# Design review: a minibinder against bacterial calpastatin

Target sequence, bacterial calpastatin (possibly a single domain): MAALDRFVEAQSRDYPSVVAELQRGSKRSHWIWYIFPQVAGLGRSETARFYAISTLSEAKAYLAHPLLGARLRECVQLMLCWQPERSAATILGELDAMKLRSSLTLFEAAGGGALFGRAIDGFFEGRRDENTLRIVGLTAPRTK

Starting binder sequence: PPPEEELSPEERERRRRRRRIARKLYKIARAGYLAGVAAGVDPLIAERLYFIAFKLIAILIEA

Predicted complex (target, then binder):
């Protein structure tokens, strides 16, 4: 299987439901791993390992992917439209909000642009996920 | 945009209002995309127009 096909296949059936749940401000189904992917080494479950992003280079490829990159940015914007009215934990649940923070940190480090930093600032007081930065070999960037 | 703690109460309320408006506009844009595809618009063209609209809404609301 090509490296990113697993994300395309996972999203092929449920992406409309993901958007609807984010537009309602409340996650109802199980999609966090392939909508907000984390770097490998954080999640312990089989699902977390299957959808883990192995390297910064793979994260960059994800961002450049015409479908996956566009969808990732769409989902982050839909989350941001709830800030400050709803917290990430209110929308996603406590554990999945932590996964969101890890994912935003990864894609910011991969060069995704200001959107990811704005989301970290809005939902997490600018606090990047130090475990993600350690795994990819970077120090925390300054906020802004 | 500046962090929440740097905003006055009035600026925070303005940001909340803009984001509530953005949520409505994103729903309208998505509904338009789905309706266009159902009416026979080329799905690739409909998707491109949708993401252009989505990006413009984000720029206007977050400015």
């Amino acid at each position: 299987m090509a490296a990113l096909d697993r994300f395309v296949e996972a999203q092929s059936r449920d992406y409309p439901s993901v958007v609807a749940e984010l537009q309602r401000g409340s996650k109802r189904s199980h999609w966090i791993w392939y909508i907000f992917p984390q770097v490998a080494g954080l999640g312990r479950s089989e699902t977390a390992r299957f959808y883990a992003i192995s390297t910064l280079s793979e994260a960059k490829a994800y961002l450049a992917h015409p479908l996956l990159g566009a969808r990732l940015r769409e989902c982050v914007q839909l989350m941001l439209c709830w800030q400050p009215e709803r917290s990430a934990a209110t929308i996603l649940g406590e554990l999945d909000a932590m996964k969101l923070r890890s994912s935003l940190t990864l894609f910011e480090a991969a060069g995704g642009g200001a959107l990811f930093g704005r989301a970290i600032d809005g939902f997490f007081e600018g606090r990047r996920d130090e475990n993600t930065l350690r795994i990819v070999g970077l120090t925390a960037p300054r906020t802004k | 945009p500046p962090p929440e703690e740097e905003l006055s109460p009035e600026e925070r309320e303005r940001r909340r209002r803009r984001r509530r408006i953005a949520r409505k506009l994103y729903k309208i844009a998505r509904a338009g995309y789905l309706a266009g595809v159902a009416a026979g618009v080329d799905p690739l063209i409909a998707e491109r127009l949708y993401f252009i609209a989505f990006k413009l809404i984000a720029i206007l609301i977050e400015a």

All structures and outcomes were computed predictions, with nothing measured in a laboratory.

## Round 1

With the binder mutation arginine 19 to phenylalanine in place, the target was predicted to be engaged far worse than by the starting design. Arg19, on helix 1, had hydrogen-bonded to target Gln83, including its backbone. A phenyl ring cannot make those bonds, which may have mattered in this sequence.

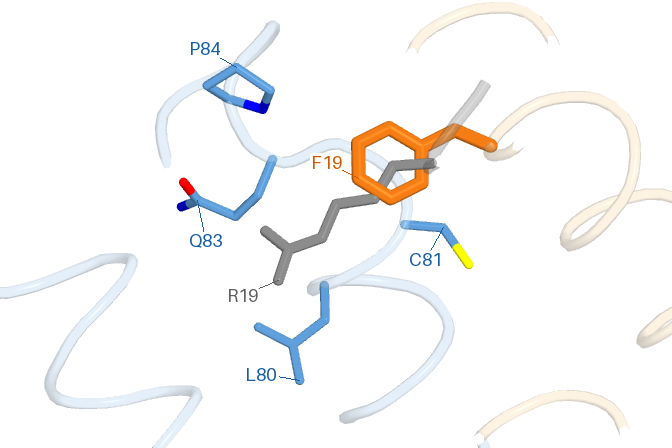
Arginine 19 to phenylalanine, with the old side chain gray, the new one orange, and target Leu80, Cys81, Gln83 and Pro84 blue. The close-ups each come from a single predicted structure, whose polar contacts are dashed; the discussion ignores those that don't recur across predictions.

## Round 2

Swapped into the starting design, arginine 16 to lysine and arginine 20 to tyrosine impaired predicted binding. On helix 1, Arg16 had rested against target Pro84, while Arg20 had grazed target Glu85. The variant could not be placed reliably, and neither mutation could be singled out.

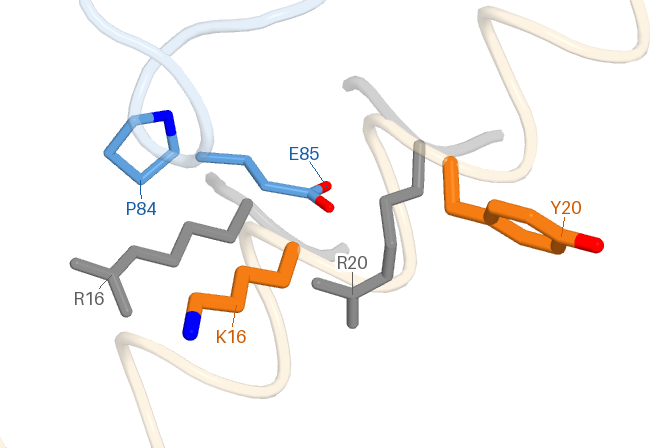
Arginine 16 to lysine and arginine 20 to tyrosine, beside target Pro84 and Glu85.

## Round 3

Mutating leucine 34 to arginine greatly weakened predicted affinity. Leu34, on helix 1, had made no lasting contact with the target, so the contacts did not explain the loss.

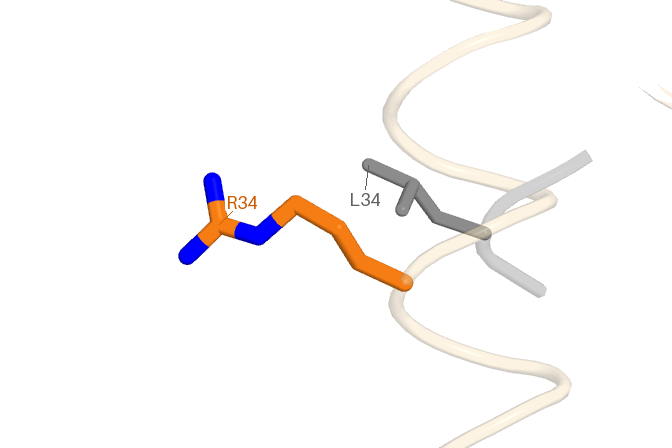
Leucine 34 to arginine, with no target residue near enough to show.

## Round 4

With glutamate 4 to aspartate, arginine 30 to lysine and glutamate 47 to glutamine in place, modelled engagement was far worse. The binder's loop residue Glu4 had lain against target Pro84, Arg30 against target Val19, and Glu47 just within reach of target Leu67. The first two mutations kept their charge but shortened the side chain, so lost reach was one possible cause.

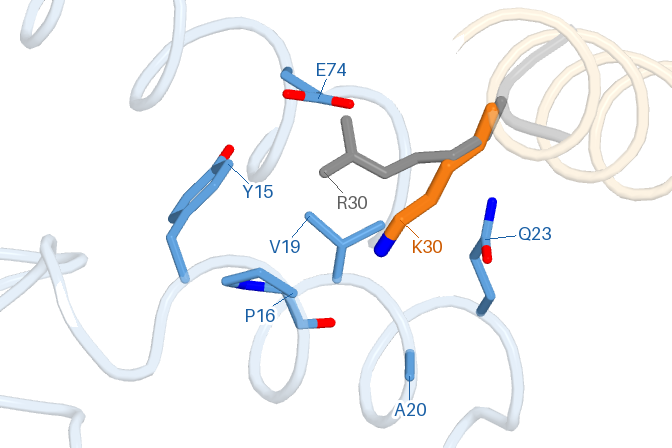
Arginine 30 to lysine, overlaid on the earlier pose near target Val19, Gln23 and Glu74.

## Round 5

Introduced together, arginine 15 to asparagine and phenylalanine 51 to lysine severely impaired predicted binding. Arg15 had no stable partner, whereas Phe51, on helix 2, had covered target Ala70 and Glu74. Lysine offered a charge complementary to that glutamate but gave up a broad ring, perhaps a poor trade, although its effect was not isolated.

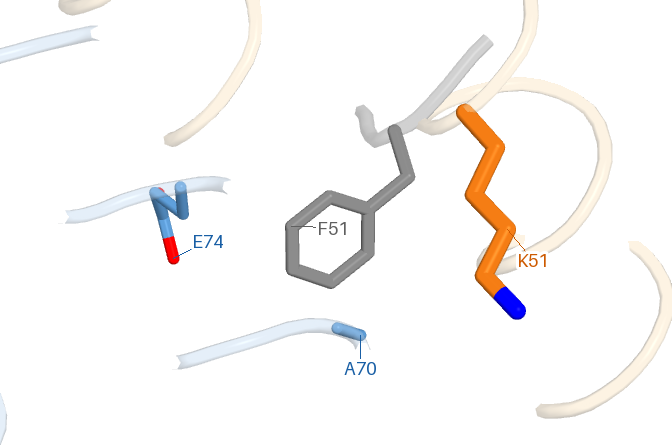
Phenylalanine 51 to lysine, beside target Ala70 and Glu74.

## Round 6

Mutating arginine 15 to glutamate sharply lowered predicted affinity. This helix 1 residue had no persistent target contact to lose. Reversing its charge may have disturbed the local electrostatics, but the contacts offered no explanation.

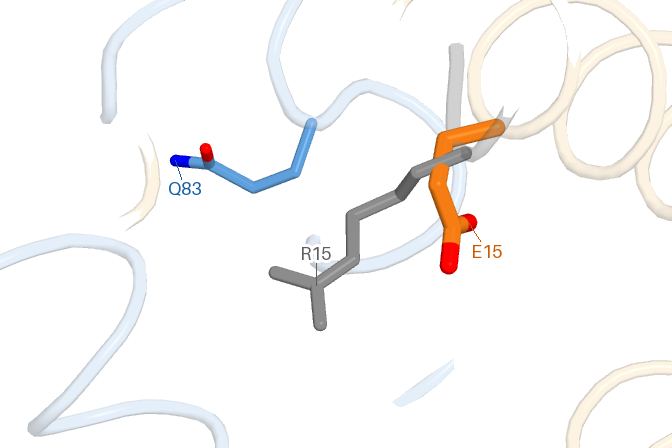
Arginine 15 to glutamate, near target Gln83.

## Round 7

With glutamate 4 to glutamine, arginine 16 to leucine and tyrosine 50 to threonine, the target was predicted to be held far less well. Glu4 and Arg16 had both leaned on target Pro84, and Tyr50, on helix 2, had packed against and hydrogen-bonded to target Glu74. Threonine's hydroxyl probably sat too near the backbone to substitute, though any of the mutations could have contributed.

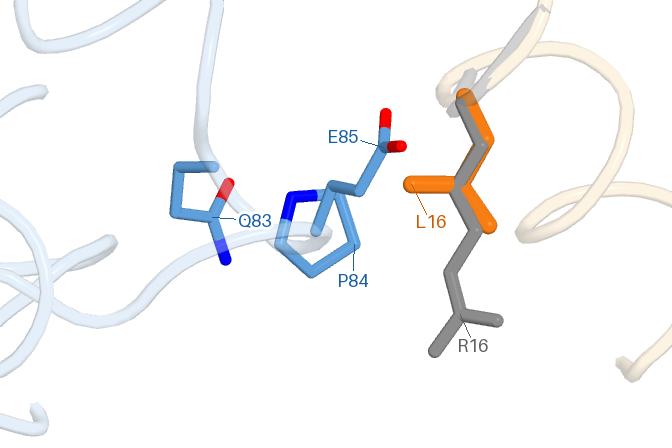
Arginine 16 to leucine, overlaid on the earlier pose near target Gln83, Pro84 and Glu85.

## Round 8

Swapping in lysine 27 to methionine, arginine 30 to tyrosine and alanine 58 to asparagine greatly impaired computed binding. The original side chains had met target Gln23, Val19 and Gln77, respectively. Lost positive charge on helix 1 and added bulk on helix 2 were both plausible causes, with no dependable pose to distinguish them.

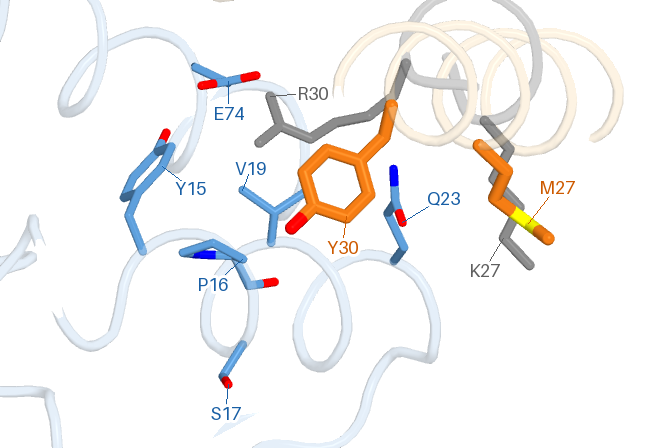
Arginine 30 to tyrosine and lysine 27 to methionine, near target Val19, Gln23 and Glu74.

## Round 9

Mutating arginine 19 to glutamine weakened predicted affinity. Glutamine can still donate hydrogen bonds, but it is shorter and uncharged, and may have reproduced the bonds to target Gln83 poorly. Its own contacts remained uncertain.

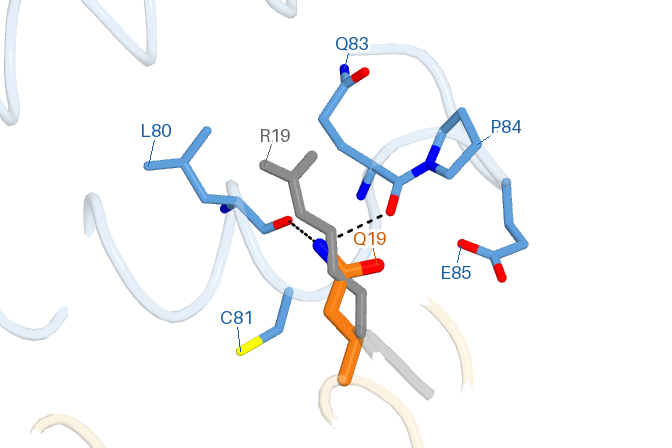
Arginine 19 to glutamine, near target Cys81, Gln83 and Pro84.

## Round 10

With tyrosine 26 to glycine in place, predicted engagement was far worse. The ring of Tyr26, on helix 1, had lain across target Leu78 and Cys81. Glycine probably left this hydrophobic patch uncovered, and its flexibility may also have loosened the helix.

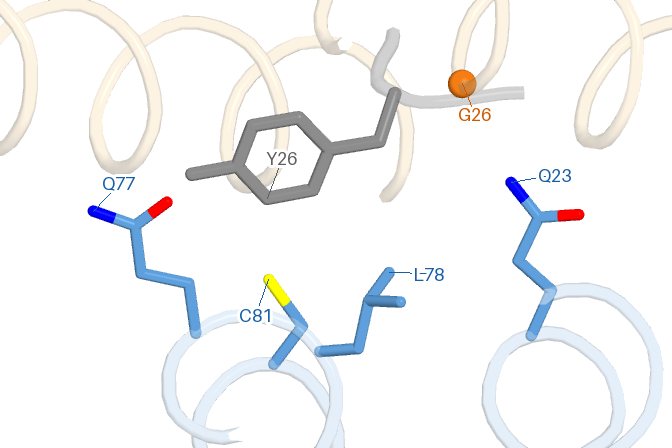
Tyrosine 26 to glycine, facing target Gln23, Gln77, Leu78 and Cys81.

## Round 11

Introduced alone, glutamate 4 to serine impaired modelled binding, so the starting sequence was still the best design so far. Glu4 had reached from the binder's loop to target Pro84. Serine perhaps offered too little surface to the proline ring.

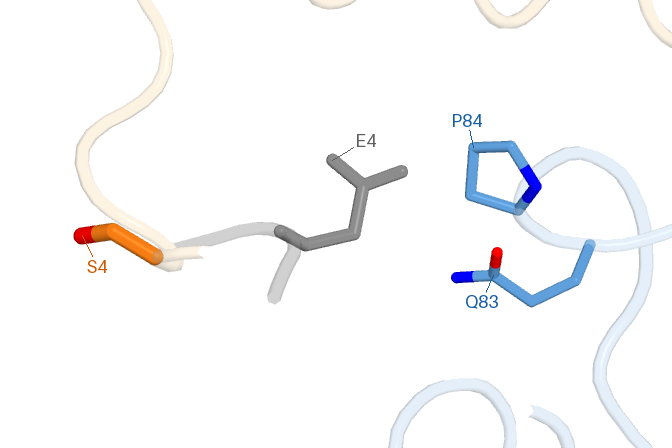
Glutamate 4 to serine, overlaid on the earlier pose near target Gln83 and Pro84.

## Round 12

Mutating phenylalanine 51 to tryptophan improved predicted affinity, and the mutation was carried forward. Trp51 sat against target Ala70 and Glu74, as Phe51 had. The larger indole plausibly covered the alanine methyl and the glutamate's carbon chain more fully. The gain came even though binder Phe54 lost its contact with target Leu78.

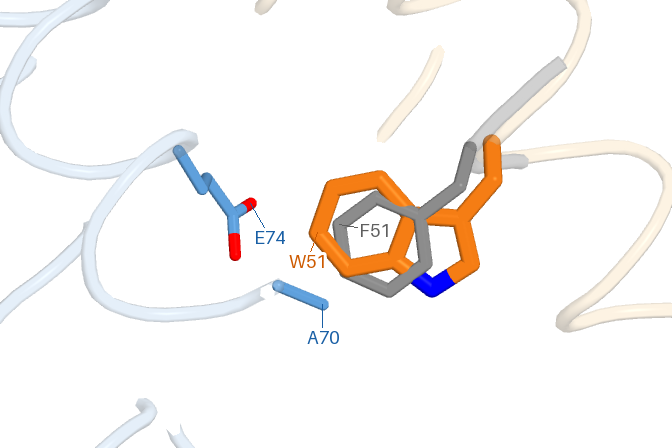
Phenylalanine 51 to tryptophan, beside target Ala70 and Glu74.

## Round 13

With proline 1 to tryptophan, arginine 16 to methionine and arginine 19 to proline, the target was predicted to be engaged about as well as by the best design so far. Trp1 lost the contact Pro1 had made with target Arg118, while Met16 kept target Pro84 and added Glu85. Pro19 still touched target Cys81, as Arg19 now did, but lacked the hydrogen bonds to Gln83. Those bonds therefore seemed dispensable in this combination, which was not kept.

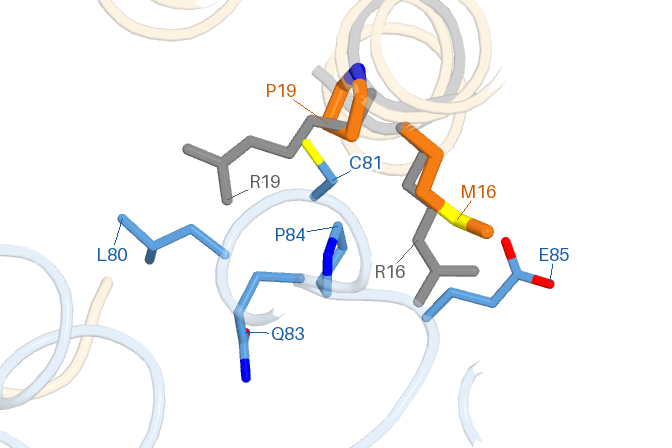
Arginine 19 to proline and arginine 16 to methionine, near target Cys81, Gln83, Pro84 and Glu85.

## Round 14

Swapped into the best design so far, tyrosine 26 to phenylalanine, tyrosine 50 to leucine and isoleucine 61 to valine severely impaired predicted binding. Tyr26 had covered target Leu78 and Cys81, and Ile61, on helix 2, had also touched that cysteine. Leucine could not replace the hydrogen bond from Tyr50 to target Glu74, a plausible cause that was not tested alone.

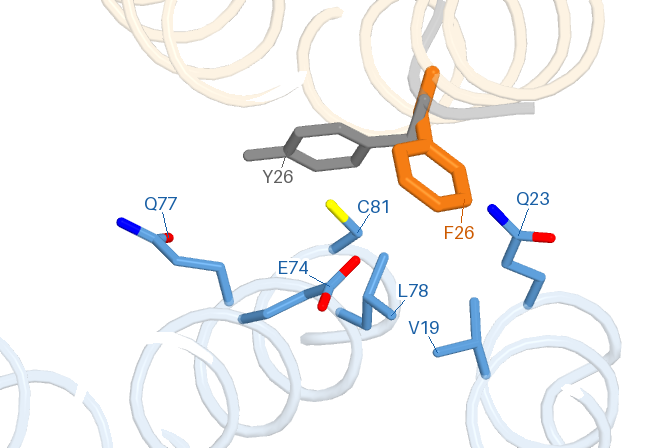
Tyrosine 26 to phenylalanine, overlaid on the earlier pose near target Gln23, Leu78 and Cys81.

## Round 15

Mutating arginine 20 to lysine and arginine 30 to glutamine greatly weakened predicted affinity. Arg20 had only brushed target Glu85, but in the Trp51 design Arg30 both touched target Val19 and formed a salt bridge with target Glu74. Neutral glutamine could not keep that bridge, which may have contributed.

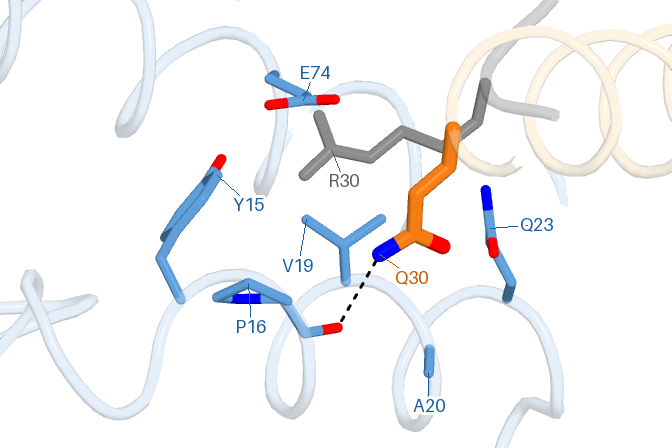
Arginine 30 to glutamine, near target Val19, Gln23 and Glu74.

## Round 16

With alanine 58 to valine in place, computed engagement was far worse. Ala58 had made only glancing contact with target Gln77. Branched valine may have crowded this spot or suited helix 2 less well, though no trustworthy pose confirmed either.

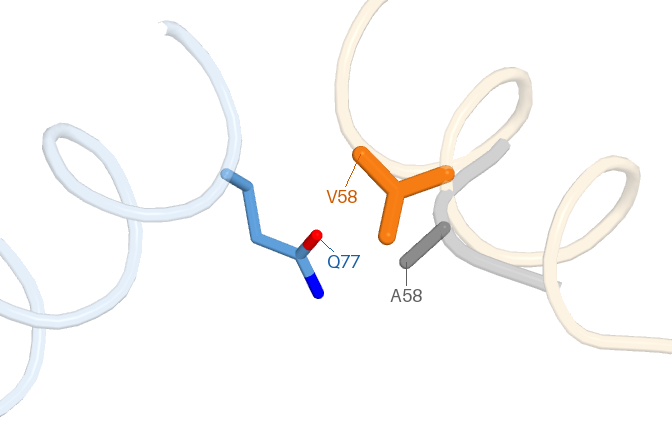
Alanine 58 to valine, beside target Gln77.

## Round 17

Introduced together, arginine 20 to leucine, lysine 27 to aspartate and alanine 58 to lysine strongly impaired predicted binding. Arg20 had skimmed target Glu85, Lys27 had rested on target Gln23, and Ala58 had just reached target Gln77. The result again fitted a need for a small residue at binder position 58, but the charge changes on helix 1 could equally have been responsible.

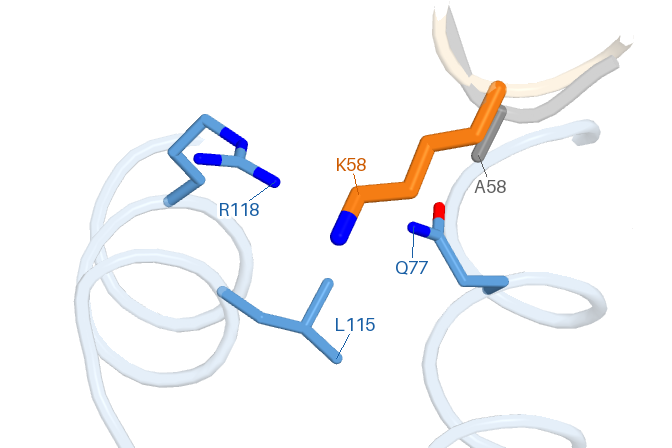
Alanine 58 to lysine, overlaid on the earlier pose near target Gln77, Leu115 and Arg118.

## Round 18

Mutating glutamate 4 to tyrosine and tyrosine 26 to phenylalanine greatly improved predicted affinity, and both joined Trp51 in the best design so far. Tyr4 kept the contact with target Pro84, and aromatic rings often stack well on proline. Phe26 stayed on target Leu78 and Cys81 and gained a backbone hydrogen bond to target Gln23, while binder Ile61 picked up target Leu80.

Shedding the hydroxyl may have suited that hydrophobic patch. However, neither mutation was tested alone, and Phe26 had also been part of the unfavorable combination in round 14.

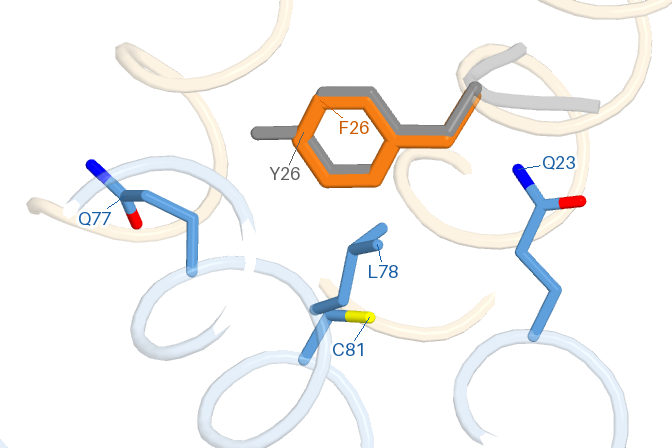
Tyrosine 26 to phenylalanine, facing target Gln23, Gln77, Leu78 and Cys81.

## Round 19

With arginine 19 to phenylalanine, leucine 49 to valine and isoleucine 61 to threonine, the target was predicted to be engaged better, and all three were kept. Phe19 retained target Cys81 and exchanged the hydrogen bonds to Gln83 for packing against Leu80 and Gln83. Thr61 left target Cys81, stayed against Leu80, and made a hydrogen bond to Gln77 and a backbone hydrogen bond to Arg118. Binder Phe26 and Ala58 also settled against target Gln77, while position 49 made no consistent contact before or after.

The same phenylalanine mutation had been strongly unfavorable in round 1. Its effect probably depended on the surrounding sequence, although its share of this gain was unknown.

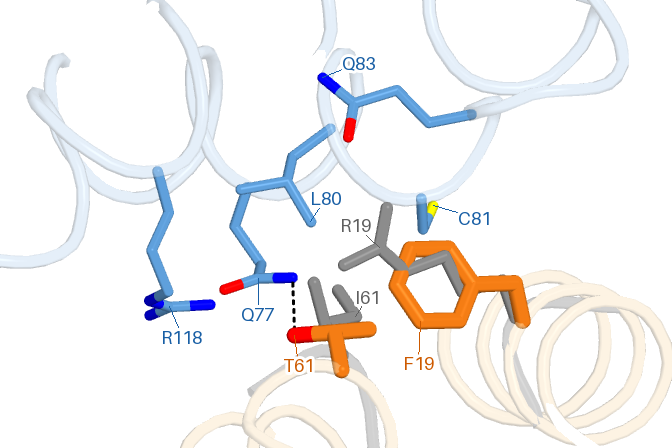
Isoleucine 61 to threonine and arginine 19 to phenylalanine, near target Gln77, Leu80, Cys81, Gln83 and Arg118.

## The final design

Round 19 gave the best design overall, carrying Tyr4, Phe19, Phe26, Val49, Trp51 and Thr61. It was predicted to bind far better than the start, with a confidently modelled interface.

Final binder sequence: PPPYEELSPEERERRRRRFRIARKLFKIARAGYLAGVAAGVDPLIAERVYWIAFKLIAILTEA

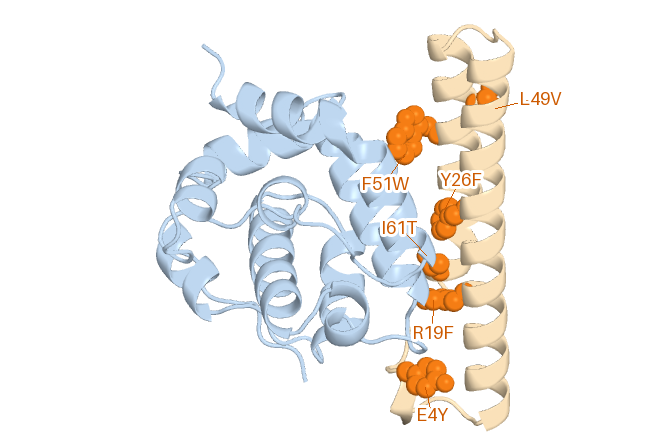
The whole final complex, with the target pale blue, the binder pale orange and side chains that differ from the start as orange spheres.

## What the predictions favored

The predictions favored aromatic side chains along the target's helical surface from Ala70 to Cys81. Binder Trp51 covered Ala70 and Glu74, Phe54 spanned Glu74, Gln77 and Leu78, Phe26 met Gln77, Leu78 and Cys81, and Phe19 continued onto Leu80 and Gln83. Binder Tyr4 and Arg16 lay against Pro84 in the adjoining target loop. Only Trp51 was shown to help on its own.

Polar contacts surrounded these rings. Binder Tyr50 hydrogen-bonded to target Glu74, and Thr61 to target Gln77. Binder Arg20 and Arg23 formed salt bridges with target Glu85, and Arg23 also bonded to the backbone of target Cys81, though it, like Phe54, was never varied. Long, positive side chains at binder positions 27 and 30 appeared worth keeping, on evidence from combined mutations only.

The predictions argued against removing the ring at binder position 26, enlarging Ala58, shortening position 4 and, less certainly, replacing Tyr50. Glutamate at 15 and arginine at 34 were also costly, so positions without steady target contacts were not automatically safe to change. Phe19 was favored only in the company of the other final mutations.